Researcher: How does a small helical protein grip a surface where exposed backbone, charged side chains and aromatic rings lie side by side? Polar groups need partners to replace water, while rings need cover. The target is a Rieske 2Fe-2S domain-containing protein from a SAR202 cluster bacterium.

The target sequence is MADEFIRVANEADLPPGEVMRAEAHGNELCLANIDGTVYVISNECPHASWPLDSGYLDGEEIVCPGHNMAFNIPNYVKVSPYDPGMKLYPVKVEDGGIWVGEG

The starting minibinder is SKEEAKKLLLEILEDNIKKGISKEKVDKLADEIVEEMIEEQKEYMYKKGNLISTGDLNRIIRKKGLTVSPDKNKKLHELNILLYQIVQ

The predicted pose of the binder on its target:
């Protein structure tokens, strides 16, 4: 069954190498454009509570502003035994927009 | 300081000069950009007490017709922290 997708942003507002904050499905999310591919993750730093959209992309990794820890978005590695892992939300780019599913 | 923020921003914008935008124009736009970034951080600090999005910094730069390459992302983040400190 297809996920329920909602439009959260304009494609033009998220060029390659940038991140931005969005909200969908009751969650605060971080959108990341890595070399033309848009990823959608929780905006909450896996290590601490810092907002990831105030961090930056270094290749495939997002660097959190709190402790400058880097997290690989497509190939995430848990930072502790208590880390539930990184949820990648379903995303599609359509009609000039970035659409996010519930997952 | 505001002077340090402009210095960092000019480093972030250096590739625009290679693309043919005059150094004088980039310098003038940098003054305007720093002012706008400080104002955005002030408003966000008042409302949320936190760093603004790095996406907002990029948006302010793009509004002036300038670009930021991804290899400058670390310096852009350093600028964000400095702006936060200026406003605190």
């Amino acid at each position: 069954m297809a996920d329920e997708f909602i439009r959260v942003a304009n494609e033009a507002d998220l060029p390659p190498g940038e991140v931005m904050r969005a909200e969908a499905h009751g969650n605060e999310l971080c959108l990341a454009n890595i070399d033309g591919t848009v990823y959608v993750i929780s905006n909450e730093c896996p290590h601490a509570s810092w907002p990831l959209d105030s961090g930056y992309l270094d290749g495939e990794e997002i660097v959190c502003p709190g402790h400058n820890m880097a997290f690989n978005i497509p190939n995430y590695v848990k930072v502790s035994p208590y880390d539930p892992g990184m949820k990648l939300y379903p995303v599609k780019v359509e009609d000039g927009g970035i659409w996010v599913g519930e997952g | 300081s505001k002077e340090e923020a402009k210095k960092l921003l000019l480093e972030i914008l250096e590739d625009n000069i290679k693309k043919g935008i005059s150094k004088e124009k980039v310098d003038k736009l940098a003054d305007e950009i720093v002012e706008e970034m400080i104002e955005e951080q002030k408003e966000y600090m008042y409302k949320k007490g936190n760093l603004i999005s790095t996406g907002d910094l990029n948006r302010i730069i793009r509004k002036k017709g300038l670009t930021v390459s991804p290899d400058k992302n670390k310096k852009l983040h350093e600028l964000n922290i400095l702006l936060y400190q200026i406003v605190q």

Modeller: Every structure and binding effect here is a computed prediction, not a measurement.

Researcher: Do the binder mutations R62N and P70M do anything to binding?

Modeller: Yes, they are predicted to weaken it greatly. R62, in helix 3, forms a salt bridge with target E18 and rests on target P15, while P70, in helix 4, touches target G17. The mutant has no reliable placement. Short, neutral asparagine cannot replace that bridge, though either mutation could be responsible.

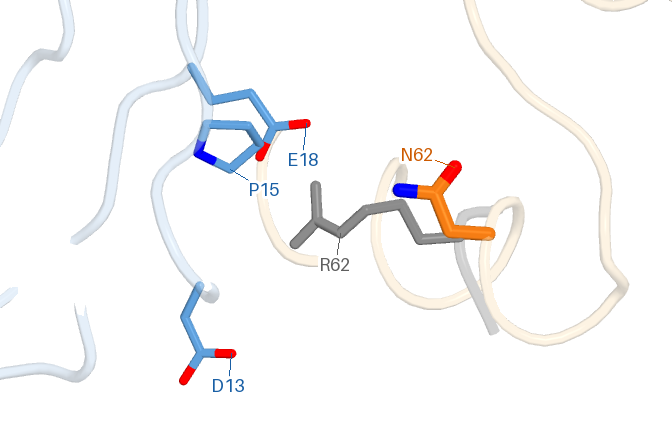
R62N near target D13, P15 and E18, with the old side chain gray, the new one orange and the target blue. In every panel, a dashed line is a polar contact in that particular model; the discussion ignores those that don't recur across predictions.

Researcher: Do I52L, S53T, T54L and K74R undermine what the starting design does well?

Modeller: No, the mutant keeps pace in the predictions, but it is not kept. The binder shifts. Its loop and the start of helix 3 lose hydrogen bonds to target D53, S54 and G55, and binder Y44 loses one to target R21. The new L54 lies against target Y56, as does R74, so packing may compensate.

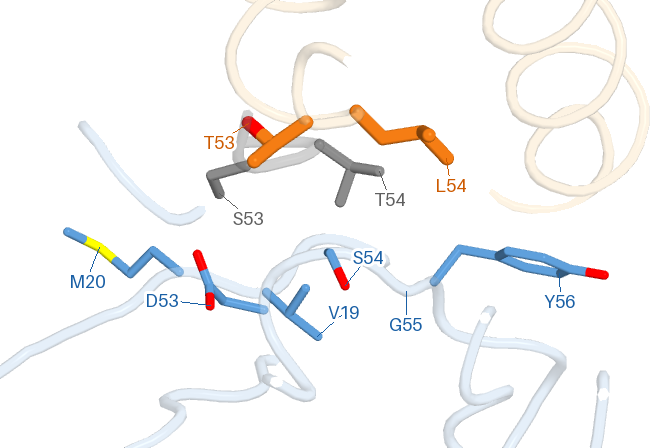
T54L and S53T beside target D53, S54, G55 and Y56.

Researcher: After Y46E, I52V, T54P and N58R, does the binder bind more or less avidly?

Modeller: Less avidly, the models suggest, and its position becomes uncertain. Binder Y46 has no stable contact to lose, but I52 bonds to target S54 and N58 touches target E18. T54 pairs backbone to backbone with target D53, making proline, which lacks an amide hydrogen, one suspect.

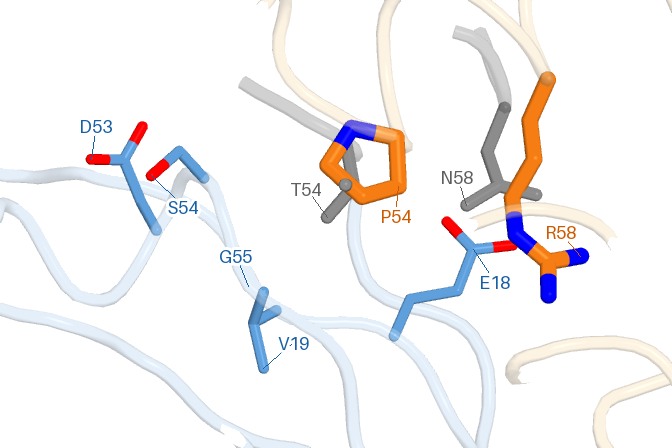
T54P and N58R near target E18, D53, S54 and G55.

Researcher: Is the mutant with Y44F, N58H, H77T and I81L a stronger binder?

Modeller: Yes, it is predicted to be stronger, and it becomes the current lead. F44, in helix 2, trades a hydrogen bond to target R21 for packing, and H58 stays against target E18. In helix 4, T77 gives up a bond to target S54 and fits against target G55 and Y56, while L81 newly reaches target W50. Binder L51 also gains W50, and its backbone bond moves from target S54 to R21. Better nonpolar cover may outweigh the lost bonds, but the credit is shared.

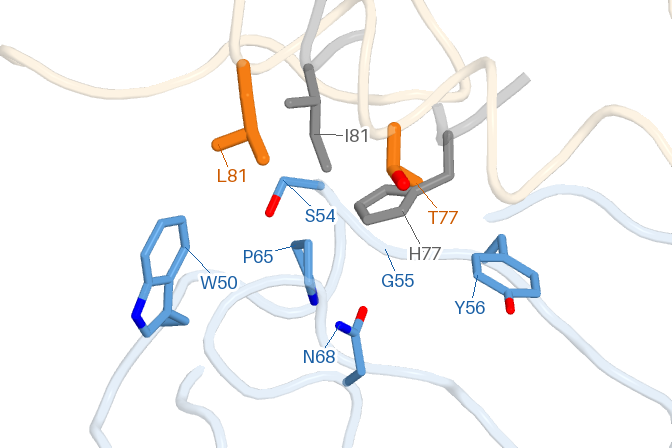
H77T and I81L near target W50, G55, Y56 and P65.

Researcher: Do G55D, H58Y, R62P and K74A affect binding?

Modeller: Yes, predicted binding falls sharply, with no dependable pose. Binder G55 pairs with the backbone of target V19, where a side chain may not fit. Proline removes the salt bridge to target E18 and may distort helix 3, tyrosine adds bulk beside E18, and alanine offers target Y56 little cover.

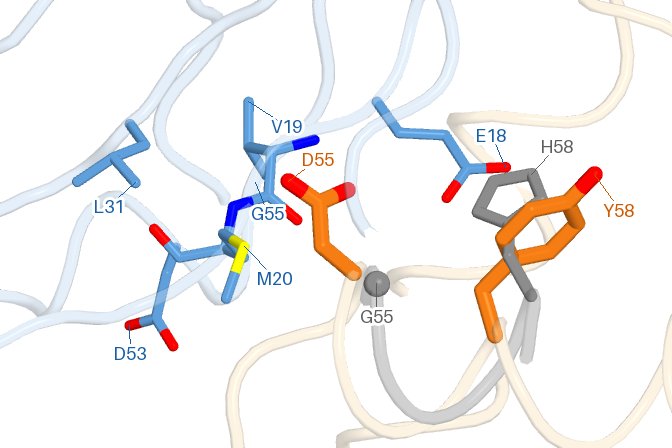
G55D and H58Y overlaid on the earlier pose, near target E18, V19 and D53.

Researcher: Do N73D and T77V undermine the current lead?

Modeller: Yes, severely in the models, which cannot settle on an arrangement. Both original residues lie against target Y56. Aspartate brings a charge to that ring and valine removes a hydroxyl, and their effects cannot be separated.

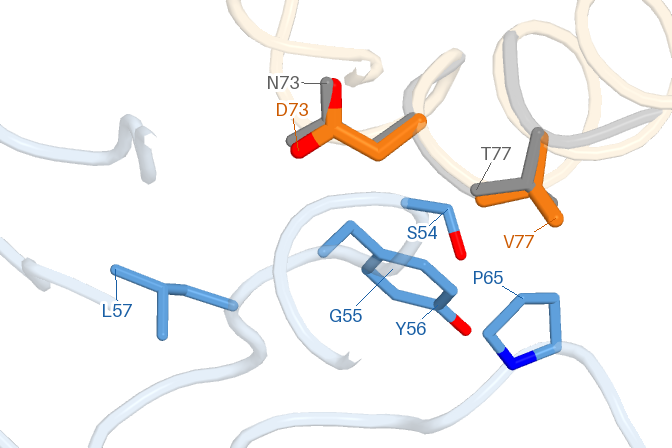
T77V and N73D overlaid on the earlier pose, near target G55, Y56 and L57.

Researcher: With F44L, S53A, N73S and L81N, is binding more or less avid?

Modeller: Much less avid, by prediction, and the docking is unclear. Binder S53 bonds to the backbone of target V19 and D53, probably helped by a hydroxyl that alanine lacks. The other mutations offer smaller or more polar surfaces to target R21, Y56 and W50.

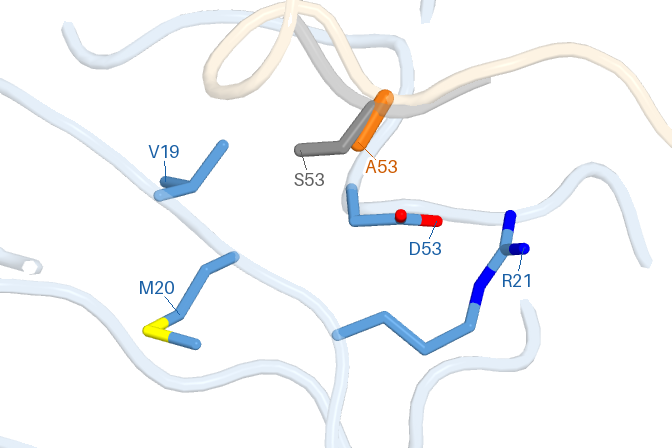
S53A overlaid on the earlier pose, near target V19, R21 and D53.

Researcher: Does the mutant with N50Y and L81W bind more strongly than the current lead?

Modeller: No, it is expected to be weaker. Loop residue 50 leaves target P51 to lie against target R21 and bond to target E28, while W81 still meets target W50. These contacts do not explain the decline, though larger rings may be harder to accommodate.

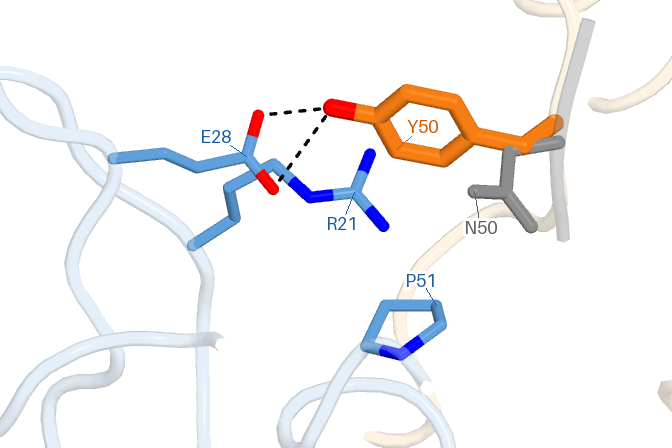
N50Y with target R21, E28 and P51.

Researcher: Do T54P, H58N, N73S and T77F change binding at all?

Modeller: Yes, they weaken it greatly in the models, leaving no trustworthy pose. Proline again threatens the backbone pairing with target D53. Asparagine removes the ring beside target E18, serine shortens a contact with target Y56, and phenylalanine may crowd threonine's place against target G55.

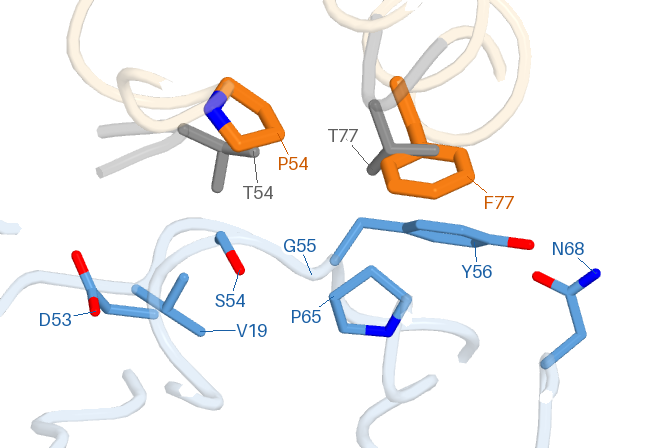
T54P and T77F near target D53, G55 and Y56.

Researcher: Do N50L and L51M undermine the current lead's grip?

Modeller: Yes, the predicted grip weakens. L50 gives up target P51 and only grazes target R21. M51 keeps its backbone bond to R21 but loses packing against target W50 and S54. Flexible methionine may sit less snugly, although both mutations cost contacts.

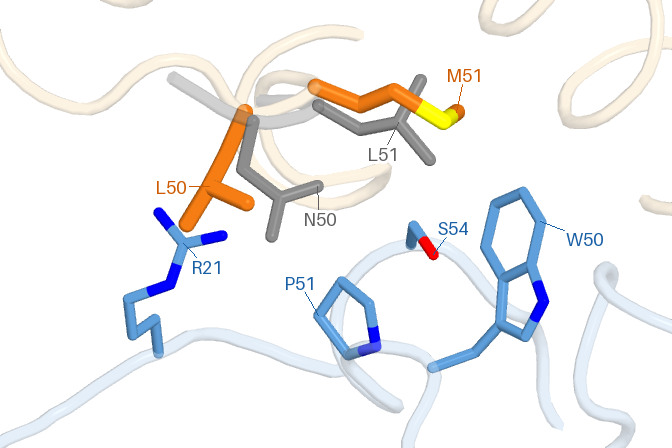
L51M and N50L near target R21, W50, P51 and S54.

Researcher: After K47E and L51I, is binding more or less avid?

Modeller: More avid, the predictions suggest, and both join the current lead. Position 47, in helix 2, has no lasting target contact either way. I51 retains the bond to target R21 and the packing on target S54, but loses target W50 in this model. The contacts leave the gain unexplained. Isoleucine might stiffen the loop, or the charge reversal might act indirectly.

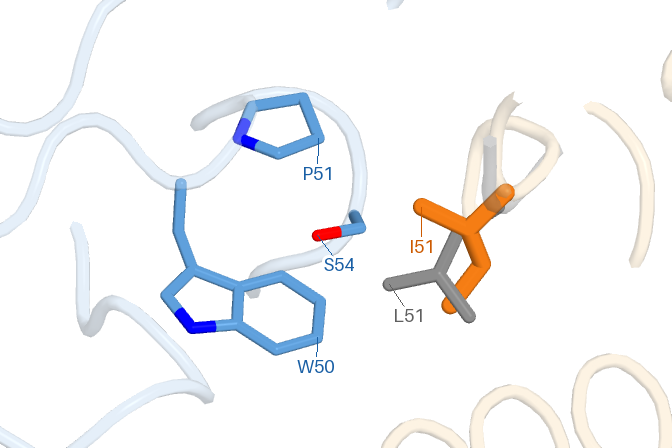
L51I beside target W50, P51 and S54.

Researcher: Is the mutant with I51T, I52V, R62L and N73M stronger than the current lead?

Modeller: No, it is predicted to be far weaker, with no clear binding mode. Binder I52 only brushes target S54, but threonine makes the neighboring contact more polar. Leucine cannot form a salt bridge with target E18, and methionine replaces the amide beside target Y56.

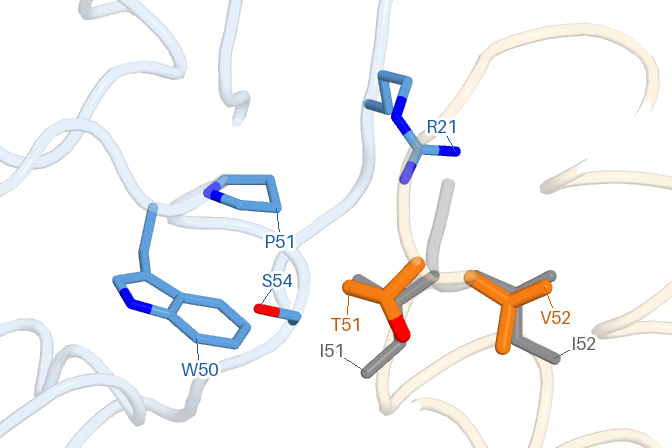
I51T and I52V near target R21, W50 and S54.

Researcher: Do S53K, G55Y, K74Y and N80Q do anything to binding?

Modeller: Yes, computed binding drops steeply and the placement is unresolved. Binder S53 and G55 both bond to the backbone of target V19, so large replacements plausibly obstruct that close approach. K74Y also alters the contact with target Y56, whereas binder N80 hardly reaches target S54.

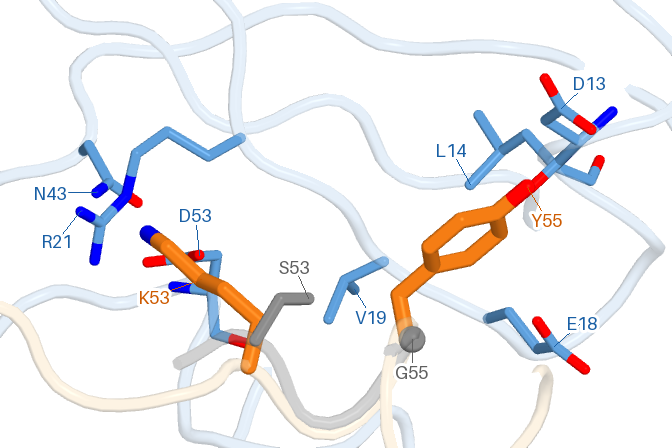
S53K and G55Y overlaid on the earlier pose, near target E18, V19 and D53.

Researcher: Do E32K and K48A undermine the current lead?

Modeller: No, predicted binding holds level, and the current lead stays. Both are in helix 2. Position 32 has no persistent target contact, and alanine removes only a glancing one with target E23.

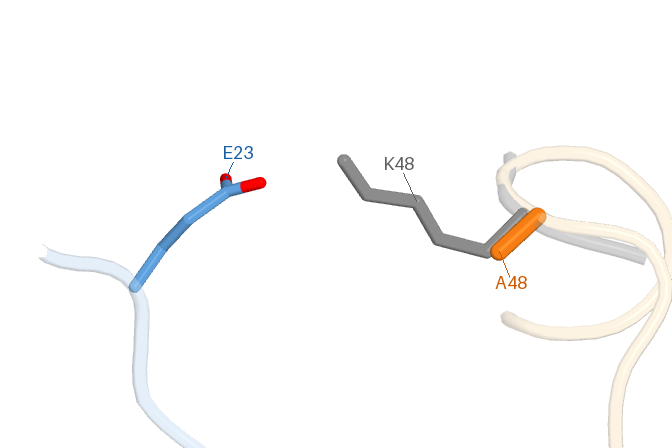
K48A near target E23.

Researcher: With S1G, E32K, K48A and K74R together, is binding more or less avid?

Modeller: More avid in the models, and all four enter the current lead. R74 keeps lysine's contact with target Y56 and extends its broad guanidinium end toward target N68, a new partner. Since E32K and K48A were neutral together and position 1 makes no stable contact, arginine is the likeliest cause. It is not isolated, however, and the earlier mutant containing it showed no gain.

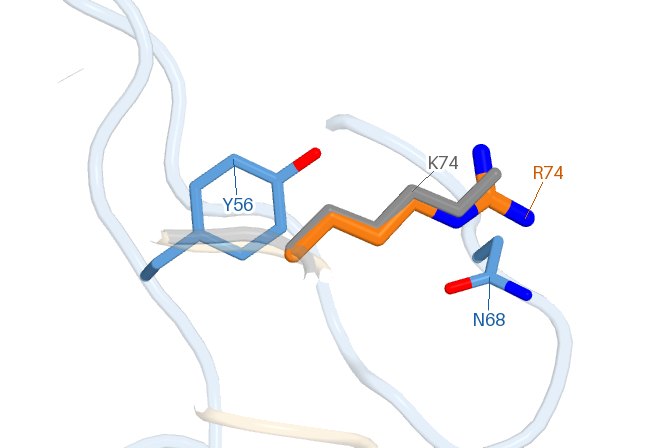
K74R with target Y56 and N68.

Researcher: Is the mutant with N50A, H58F, T77V and L81E a stronger binder?

Modeller: No, it is expected to be far weaker. F58 still meets target E18, and V77 adds target P65 to its contacts, while A50 loses a faint touch on target P51. Both E81 and the unchanged binder I51, which reaches target W50 in the current lead, lose that ring. Uncovering it and placing a charge nearby is a plausible cause.

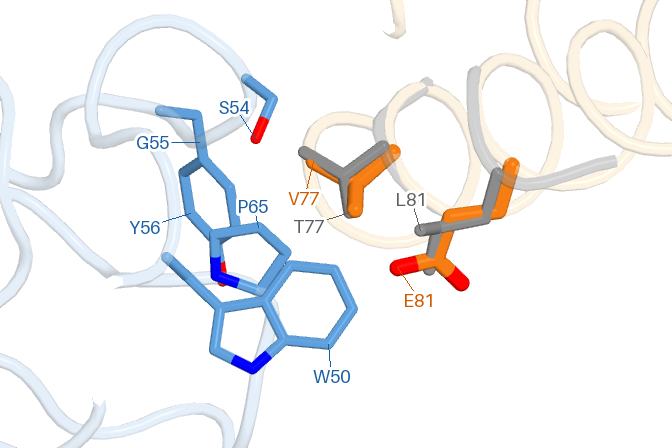
T77V and L81E near target W50, Y56 and P65.

Researcher: Do I51V, S53A, R62E and R74N have any effect on binding?

Modeller: Yes, a large predicted loss, with no convincing pose. Glutamate puts a like charge where arginine paired with target E18. Valine offers target W50 less surface, alanine removes the hydroxyl near target V19 and D53, and asparagine may not span target Y56 and N68.

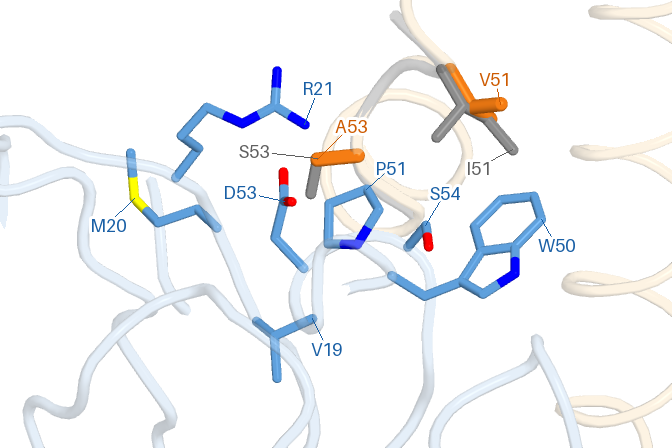
I51V and S53A overlaid on the earlier pose, near target V19, W50 and D53.

Researcher: Do I51A, R62Y, R74Y and L81K undermine what the current lead does well?

Modeller: Yes, heavily, according to models that find no consistent placement. Alanine and lysine replace both branched hydrophobic residues against target W50. The tyrosines remove the salt bridge to target E18 and reshape the contact with target Y56 and N68. Any of these could contribute.

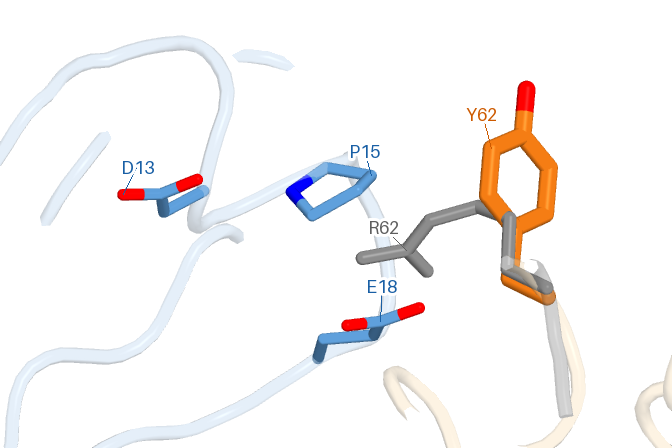
R62Y overlaid on the earlier pose, near target D13, P15 and E18.

Researcher: Which design is best overall?

Modeller: The one carrying S1G, E32K, Y44F, K47E, K48A, L51I, N58H, K74R, H77T and I81L. It is predicted to bind far better than the start, with a confidently modeled interface.

Its sequence is GKEEAKKLLLEILEDNIKKGISKEKVDKLADKIVEEMIEEQKEFMYEAGNIISTGDLHRIIRKKGLTVSPDKNRKLTELNLLLYQIVQ

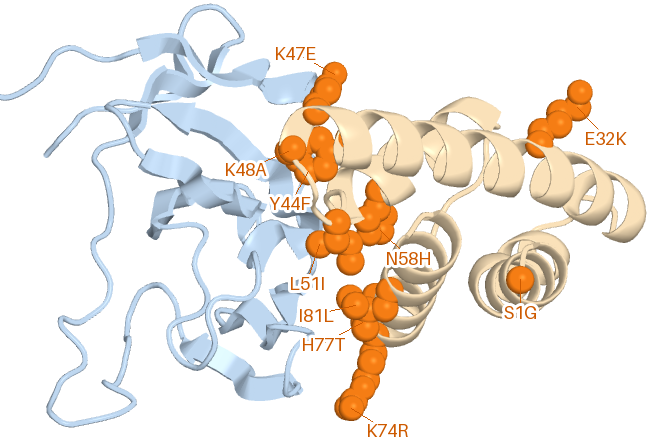
The final complex, with the target pale blue, the binder pale orange and side chains that differ from the start as orange spheres.

Researcher: What does this target want from a binder?

Modeller: The predictions favor small binder residues, S53, T54 and G55, bonding to the backbone of target V19, D53 and G55. Around them, they favor branched hydrophobic I51 and L81 against target W50, and aromatic F44 against target R21. Binder H58 and positively charged R62 meet target E18, while neutral, polar N73 and T77 join the long R74 around target Y56.

They disfavor losing arginine at binder position 62, proline at 54, bulk at 53 and 55, and charge at 81. These mutations all came in combinations, so each preference remains an inference.